The target is the pyocin activator protein PrtN.

Target sequence: MSNTFAMLLAKHKATSLSLTEVREGYFPHLKTDKSLRALITKGEIKLPTFKAHPSRVAPLRVRVEDLATYLDTQAQTAA

Starting nanobody: QVQLQESGGGLVQPGGSLRLSCAASGTDAGFINVGWYRQAPGKERELVASINPLGVADYAESVEGRFTISRDNVKNTLYLQMNSLKPEDTAMYYCRDFVDKSWGQGTQVTVSS

In silico complex, binder last:
Amino acid sequence: MSNTFAMLLAKHKATSLSLTEVREGYFPHLKTDKSLRALITKGEIKLPTFKAHPSRVAPLRVRVEDLATYLDTQAQTAA
Amino acid sequence: QVQLQESGGGLVQPGGSLRLSCAASGTDAGFINVGWYRQAPGKERELVASINPLGVADYAESVEGRFTISRDNVKNTLYLQMNSLKPEDTAMYYCRDFVDKSWGQGTQVTVSS
């Protein structure tokens, strides 16, 4: 378990987050969930998503482990 | 349950510098993604700078090159170094914890000749 993953688990006390939670907490410059979803779909934000239920209308979620990987990758690239 | 307290504001002449601090207290959840907003009279709050837990910072175009955000994860303290201040930087400055969705009470920065 990475240090970033452990930190996010302790903070969120959950293994996944809604797309809204991810946007508000980690992409505050994006004003809508649609904007975040579009950037993810285009591959500009390399963040895997999933649906907890096999339904076309089920909301997208993000695994905390994948968010941690994204943040670690950002730090390496920014350095 | 996080309490945020800003400090370091004041009155300064154009071209001057100020360093703002934001201290977190309450439950022992450290900062994750945090930043500074400002609100001038009659305007909406605007995001000025943010920094993630690994130190990656982002800035509004209007302050890039003049302001530096930093954090001390041991002290749970967020800083904003403001250099080359201009009258348009006059505003109430607020600390924001994006994950806890917490705001501080604000610290006033006034830049006037």

All structures and effects on binding are computed rather than measured, and may be mistaken.

Judged against the starting design, mutating proline 53 to valine in CDR2 improves predicted binding. Both side chains rest against Met7 in a target helix, and the binder's Ile32 loses its contact with that methionine. The contacts do not explain the gain, although replacing proline may let the loop settle more comfortably. This mutant becomes the current lead.

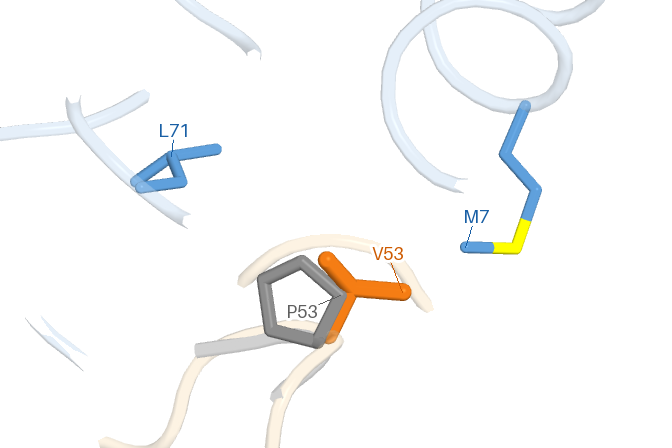
Proline 53 to valine beside target Met7 and Leu71, with the old side chain gray, the new one orange and target residues blue. Here and below, any dashes link polar atoms that lie close in one sampled model; a bond that most other predictions lack is treated as absent in the text.

The predicted outcome of aspartate 28 to glutamate in CDR1 is essentially no change in target engagement. Asp28 makes a backbone hydrogen bond with target Lys11, whereas the longer glutamate has no lasting contact. That bond therefore seems to contribute little here, and Asp28 stays.

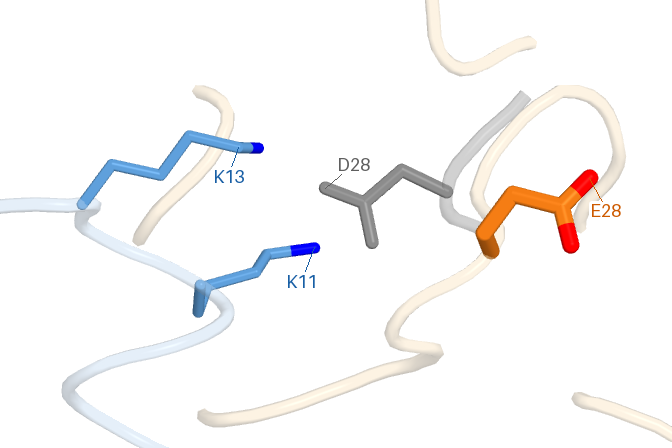
Aspartate 28 to glutamate, with target Lys11 and Lys13.

When phenylalanine 98 to arginine is modeled in CDR3, the complex is strongly destabilized. The phenyl ring lies against target Gly25 and Pro28, a surface that probably suits a flat, nonpolar group better than a flexible, charged one. The mutant cannot be placed reliably on the target, so its contacts are unknown.

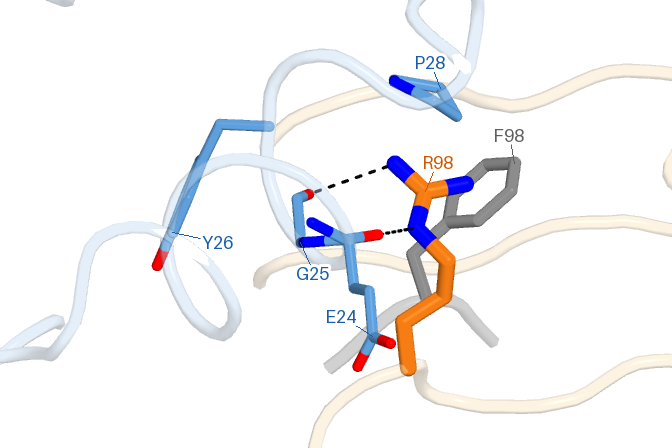
Phenylalanine 98 to arginine, with target Glu24, Gly25, Tyr26 and Pro28.

Mutating phenylalanine 98 to tyrosine is expected to give a far worse binder. The ring still meets target Gly25 and Pro28, but binder Leu47 loses target Pro28 and His29, and binder Asn52 loses its hydrogen bond to target Gln74. New contacts from binder Ile32 and Asp97 to target Met7 and Lys11, respectively, do not compensate. The added hydroxyl may shift how the nanobody sits, and Phe98 is retained.

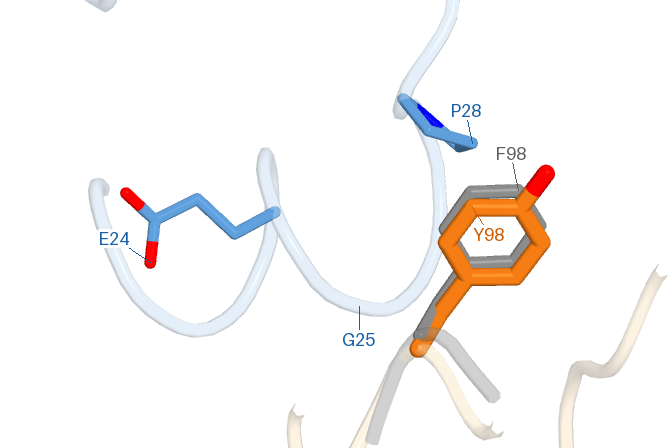
Phenylalanine 98 to tyrosine, with target Glu24, Gly25 and Pro28.

Relative to the current lead, valine 99 to asparagine in CDR3 greatly diminishes predicted binding. Valine nestles among target Lys11, His12 and Tyr26, while the mutant has no dependable bound arrangement. A polar amide is probably a poor substitute for hydrocarbon against these rings and the lysine's aliphatic stem.

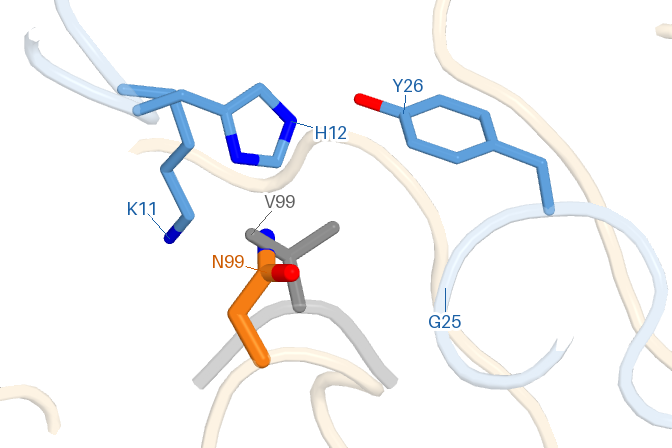
Valine 99 to asparagine, with target Lys11, His12, Gly25 and Tyr26.

The computed effect of glycine 30 to phenylalanine in CDR1 is improved engagement. The backbone hydrogen bond to target Lys11 persists, and the new ring covers target Ala10 and Lys11. Binder Ile32 also regains target Met7, and binder Asp97 forms a salt bridge with Lys11. Burying more of this helix surface plausibly accounts for the gain, and the mutant becomes the current lead.

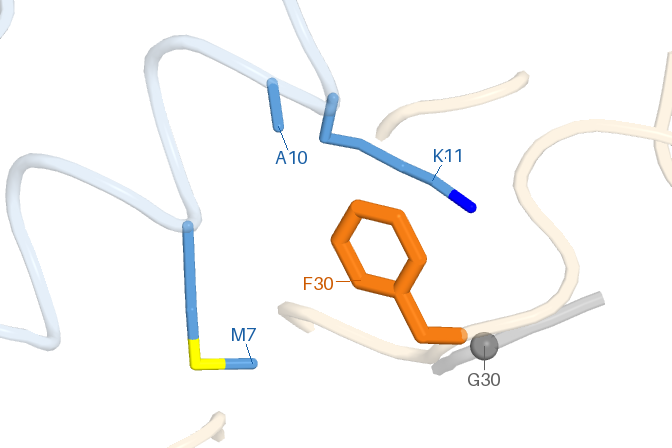
Glycine 30 to phenylalanine, with target Met7, Ala10 and Lys11.

Modeling phenylalanine 30 to lysine destabilizes the complex. Position 30 keeps only its backbone hydrogen bond to target Lys11, giving up the ring's contacts with that residue and Ala10. Binder Ile32 loses target Met7, and the salt bridge from binder Asp97 disappears. The interactions that arrived with phenylalanine thus leave with it.

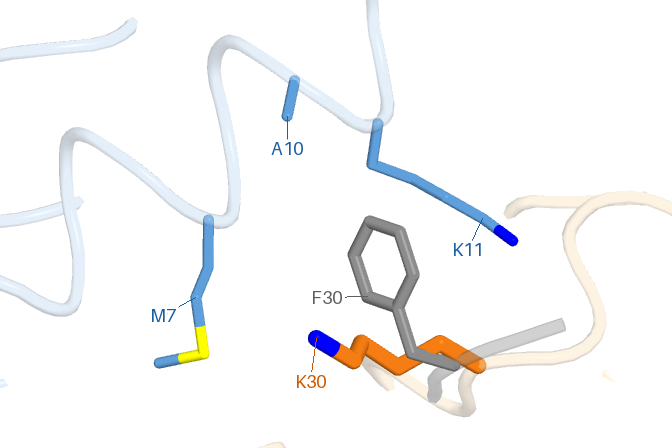
Phenylalanine 30 to lysine, with target Met7, Ala10 and Lys11.

Aspartate 97 to glutamine in CDR3 is predicted to yield a much weaker binder. The salt bridge to target Lys11 gives way to a glancing contact, and binder Asn33 loses target Tyr26. Binder Asp100 pairs with Lys11 instead, but without rescuing the mutant, which suggests that the placement of the negative charge matters.

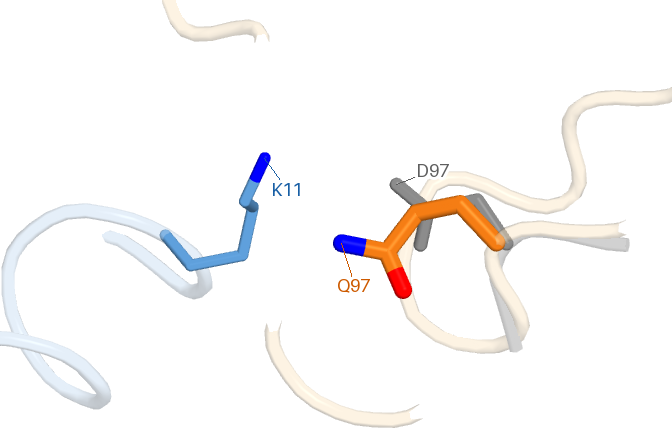
Aspartate 97 to glutamine, with target Lys11.

Compared with the current lead, phenylalanine 30 to glutamate reduces predicted binding. The backbone hydrogen bond survives, but the nonpolar contact with target Ala10 and Lys11 is gone, and Lys11 switches its salt bridge from binder Asp97 to Asp100. Since either charge at position 30 is unfavorable, loss of the ring is the likely common cause.

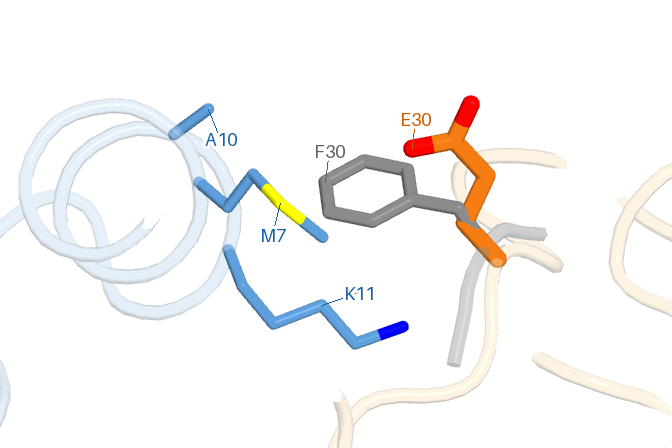
Phenylalanine 30 to glutamate, with target Met7, Ala10 and Lys11.

The modeled outcome of aspartate 100 to lysine in CDR3 is a large loss of engagement. Aspartate only grazes target Lys11 in the current lead, whereas the new lysine lies against it. The closer contact probably carries an electrostatic cost, because it removes a nearby acid and brings positive charges together.

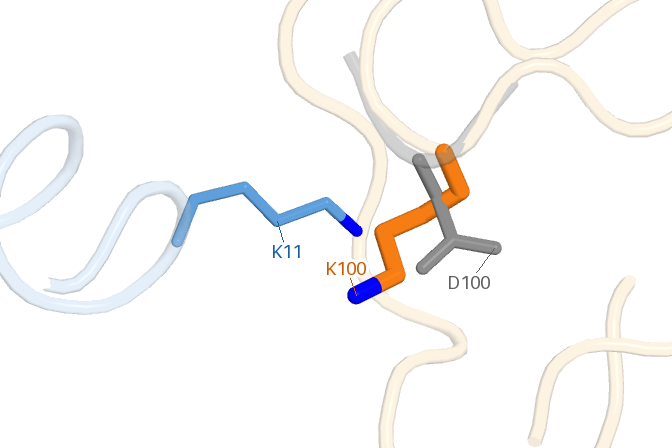
Aspartate 100 to lysine, with target Lys11.

When valine 99 to isoleucine is modeled, the complex is stabilized. Isoleucine keeps the contacts with target Lys11, His12 and Tyr26 and also reaches Gly25, although binder Asn33 no longer leans on Tyr26. The extra carbon appears to fill available space while preserving a branched, nonpolar shape. This mutant is carried forward as the current lead.

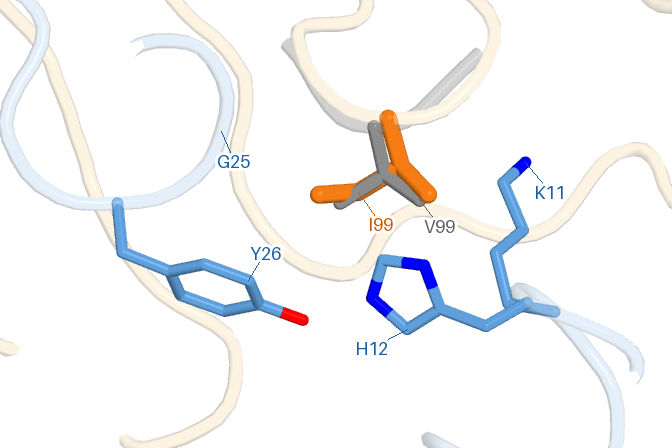
Valine 99 to isoleucine, with target Lys11, His12, Gly25 and Tyr26.

Isoleucine 32 to leucine in CDR1 is expected to make a poorer binder. Isoleucine touches target Met7, Leu8, Lys11 and Tyr26, and leucine keeps all but Tyr26. Because these side chains are isomers, the loss points to the position of the branch, with hydrophobicity alone apparently insufficient.

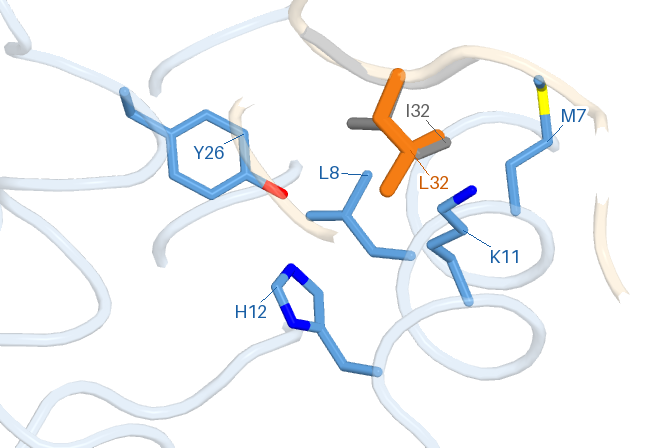
Isoleucine 32 to leucine, with target Met7, Leu8, Lys11, His12 and Tyr26.

Judged against the current lead, aspartate 58 to serine in CDR2 leaves predicted binding about the same. Neither residue makes a persistent contact with the target, which is consistent with this charge mattering little. The lead keeps Asp58.

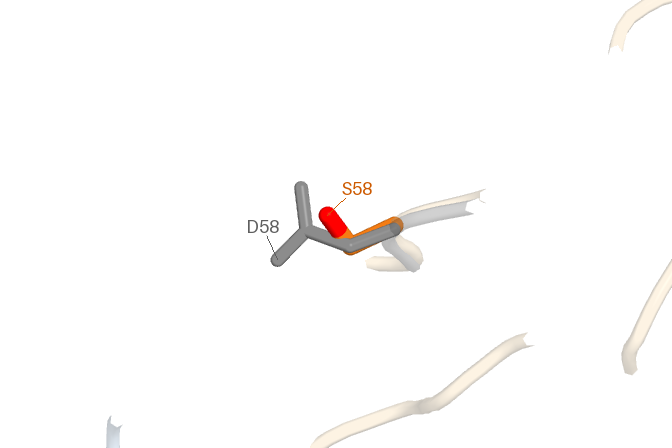
Aspartate 58 to serine, with no target residue close enough to be drawn.

The predicted consequence of isoleucine 99 to phenylalanine is a severe loss of engagement. Isoleucine fits among target Lys11, His12, Gly25 and Tyr26, but no trustworthy binding geometry emerges for the mutant. Taken with the valine and asparagine results, this suggests a nonpolar niche with room for isoleucine but too little for a rigid ring.

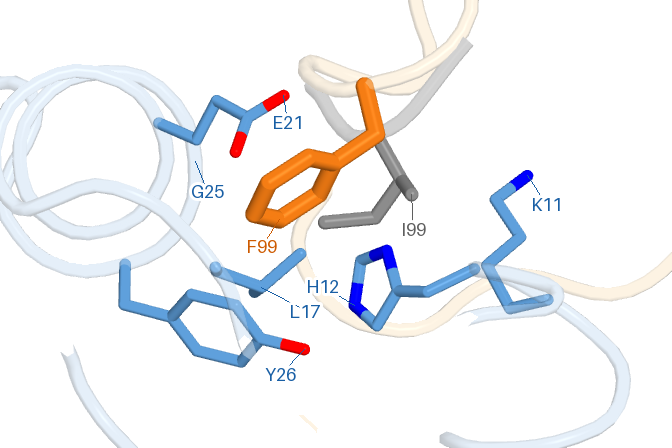
Isoleucine 99 to phenylalanine, with target Lys11, His12, Leu17, Glu21, Gly25 and Tyr26.

With aspartate 97 to arginine, the modeled complex is greatly destabilized. The mutation removes the acid that pairs with target Lys11 and substitutes a bulky positive group. Repulsion or crowding is a plausible cause, though the mutant's placement is too uncertain to show either.

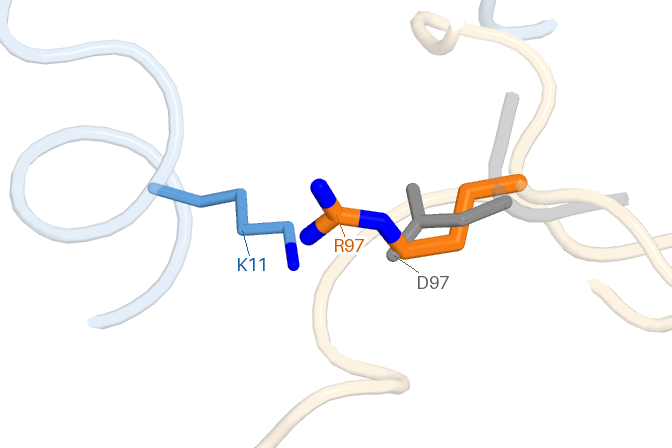
Aspartate 97 to arginine, overlaid on the current lead's pose, with target Lys11.

Valine 34 to alanine in CDR1 is predicted to produce a far weaker binder. Neither residue steadily touches the target, yet binder Ile32 loses target Met7, Leu8 and Tyr26, while binder Asn33 regains Tyr26. Val34 probably supports the loop from within the nanobody, holding Ile32 in position.

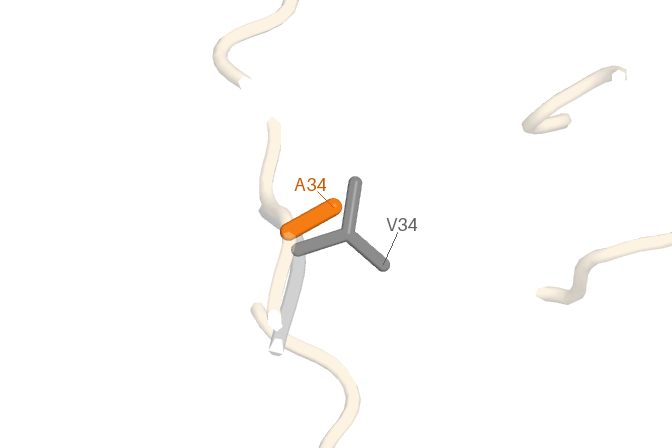
Valine 34 to alanine, with no target residue near enough to appear.

Retested in the current lead, which now carries Ile99, aspartate 97 to glutamine sharply diminishes predicted binding. The neutral amide again only brushes target Lys11 where aspartate forms a salt bridge, and binder Ile99 loses target Gly25. The same outcome in both backgrounds supports a need for negative charge here.

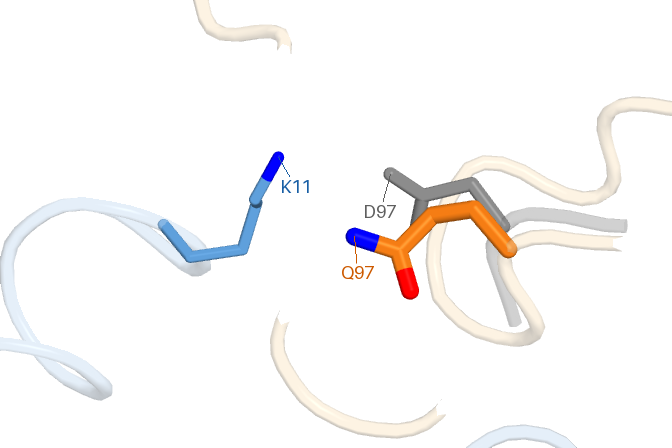
Aspartate 97 to glutamine in the Ile99 background, with target Lys11.

The computed outcome of reverting valine 53 to proline is a loss of engagement. Both residues contact target Met7, and the mutant even adds contacts from binder Phe30 to Met7 and from binder Asn33 to target Tyr26. The contacts again fail to explain the preference for valine, which may instead reflect backbone geometry.

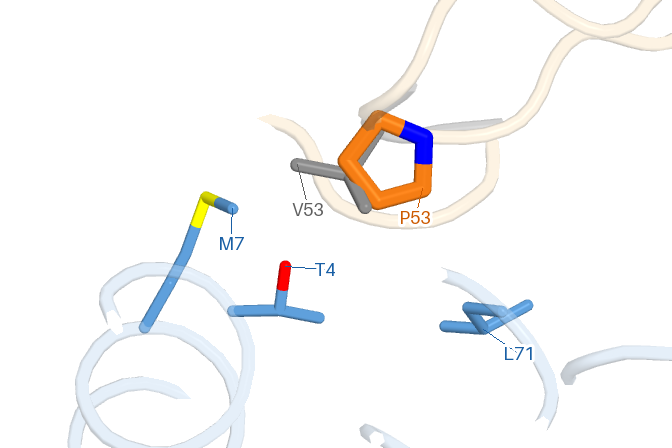
Valine 53 to proline, with target Thr4, Met7 and Leu71.

When phenylalanine 30 to serine is modeled, the complex becomes less stable. Serine preserves the backbone hydrogen bond to target Lys11 but does not cover Ala10 and Lys11 as the ring does. Like glycine, lysine and glutamate, it seems to lack the broad nonpolar face that suits this site, so Phe30 stays.

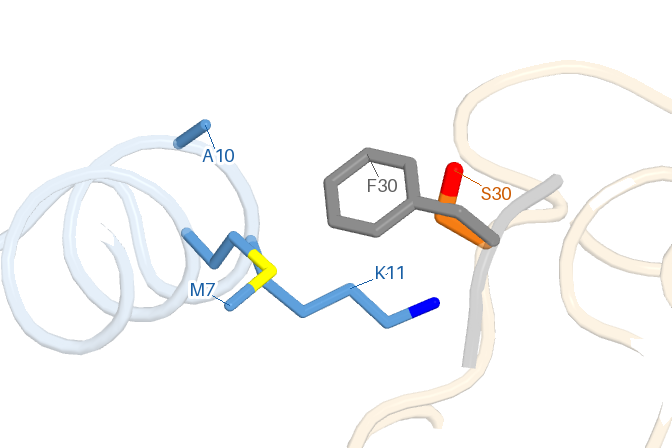
Phenylalanine 30 to serine, with target Met7, Ala10 and Lys11.

The best design overall combines proline 53 to valine, glycine 30 to phenylalanine and valine 99 to isoleucine. Its predicted binding is far better than that of the starting nanobody, and its interface is modeled with confidence.

Final sequence: QVQLQESGGGLVQPGGSLRLSCAASGTDAFFINVGWYRQAPGKERELVASINVLGVADYAESVEGRFTISRDNVKNTLYLQMNSLKPEDTAMYYCRDFIDKSWGQGTQVTVSS

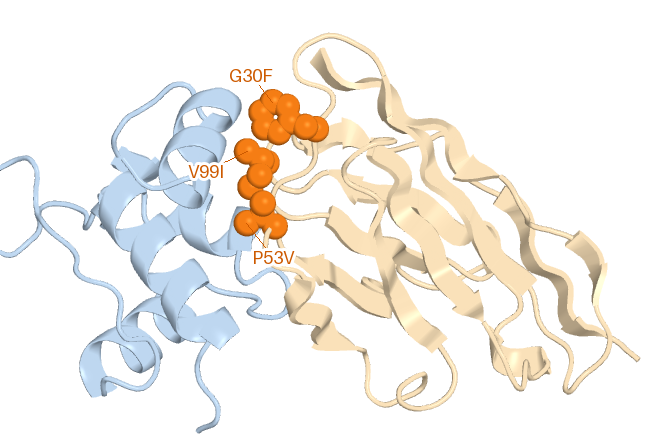
The final complex, with the target pale blue, the binder pale orange and side chains that differ from the start as orange spheres.

The predictions favor a binder that surrounds target Lys11 with well-fitted nonpolar groups and pairs its charge with an acid. On the binder, this means phenylalanine at 30, isoleucine at 32 and 99, and aspartate at 97. They also favor an unsubstituted phenyl ring at 98 against target Gly25 and Pro28, valine over proline at 53 beside target Met7, and valine at 34 as a likely support for CDR1. Binder Leu47, Leu54 and Val56 add nonpolar contacts, Asn33 and Asn52 add hydrogen bonds, and Lys101 pairs with target Glu24, though these positions remain untested.

The changes to avoid, according to the predictions, are small or charged residues at binder position 30, leucine at 32, alanine at 34, loss of the acid at 97, tyrosine or arginine at 98, a polar or aromatic side chain at 99, and positive charge at 100. Positions 28 and 58 tolerate the substitutions tried, with no predicted benefit.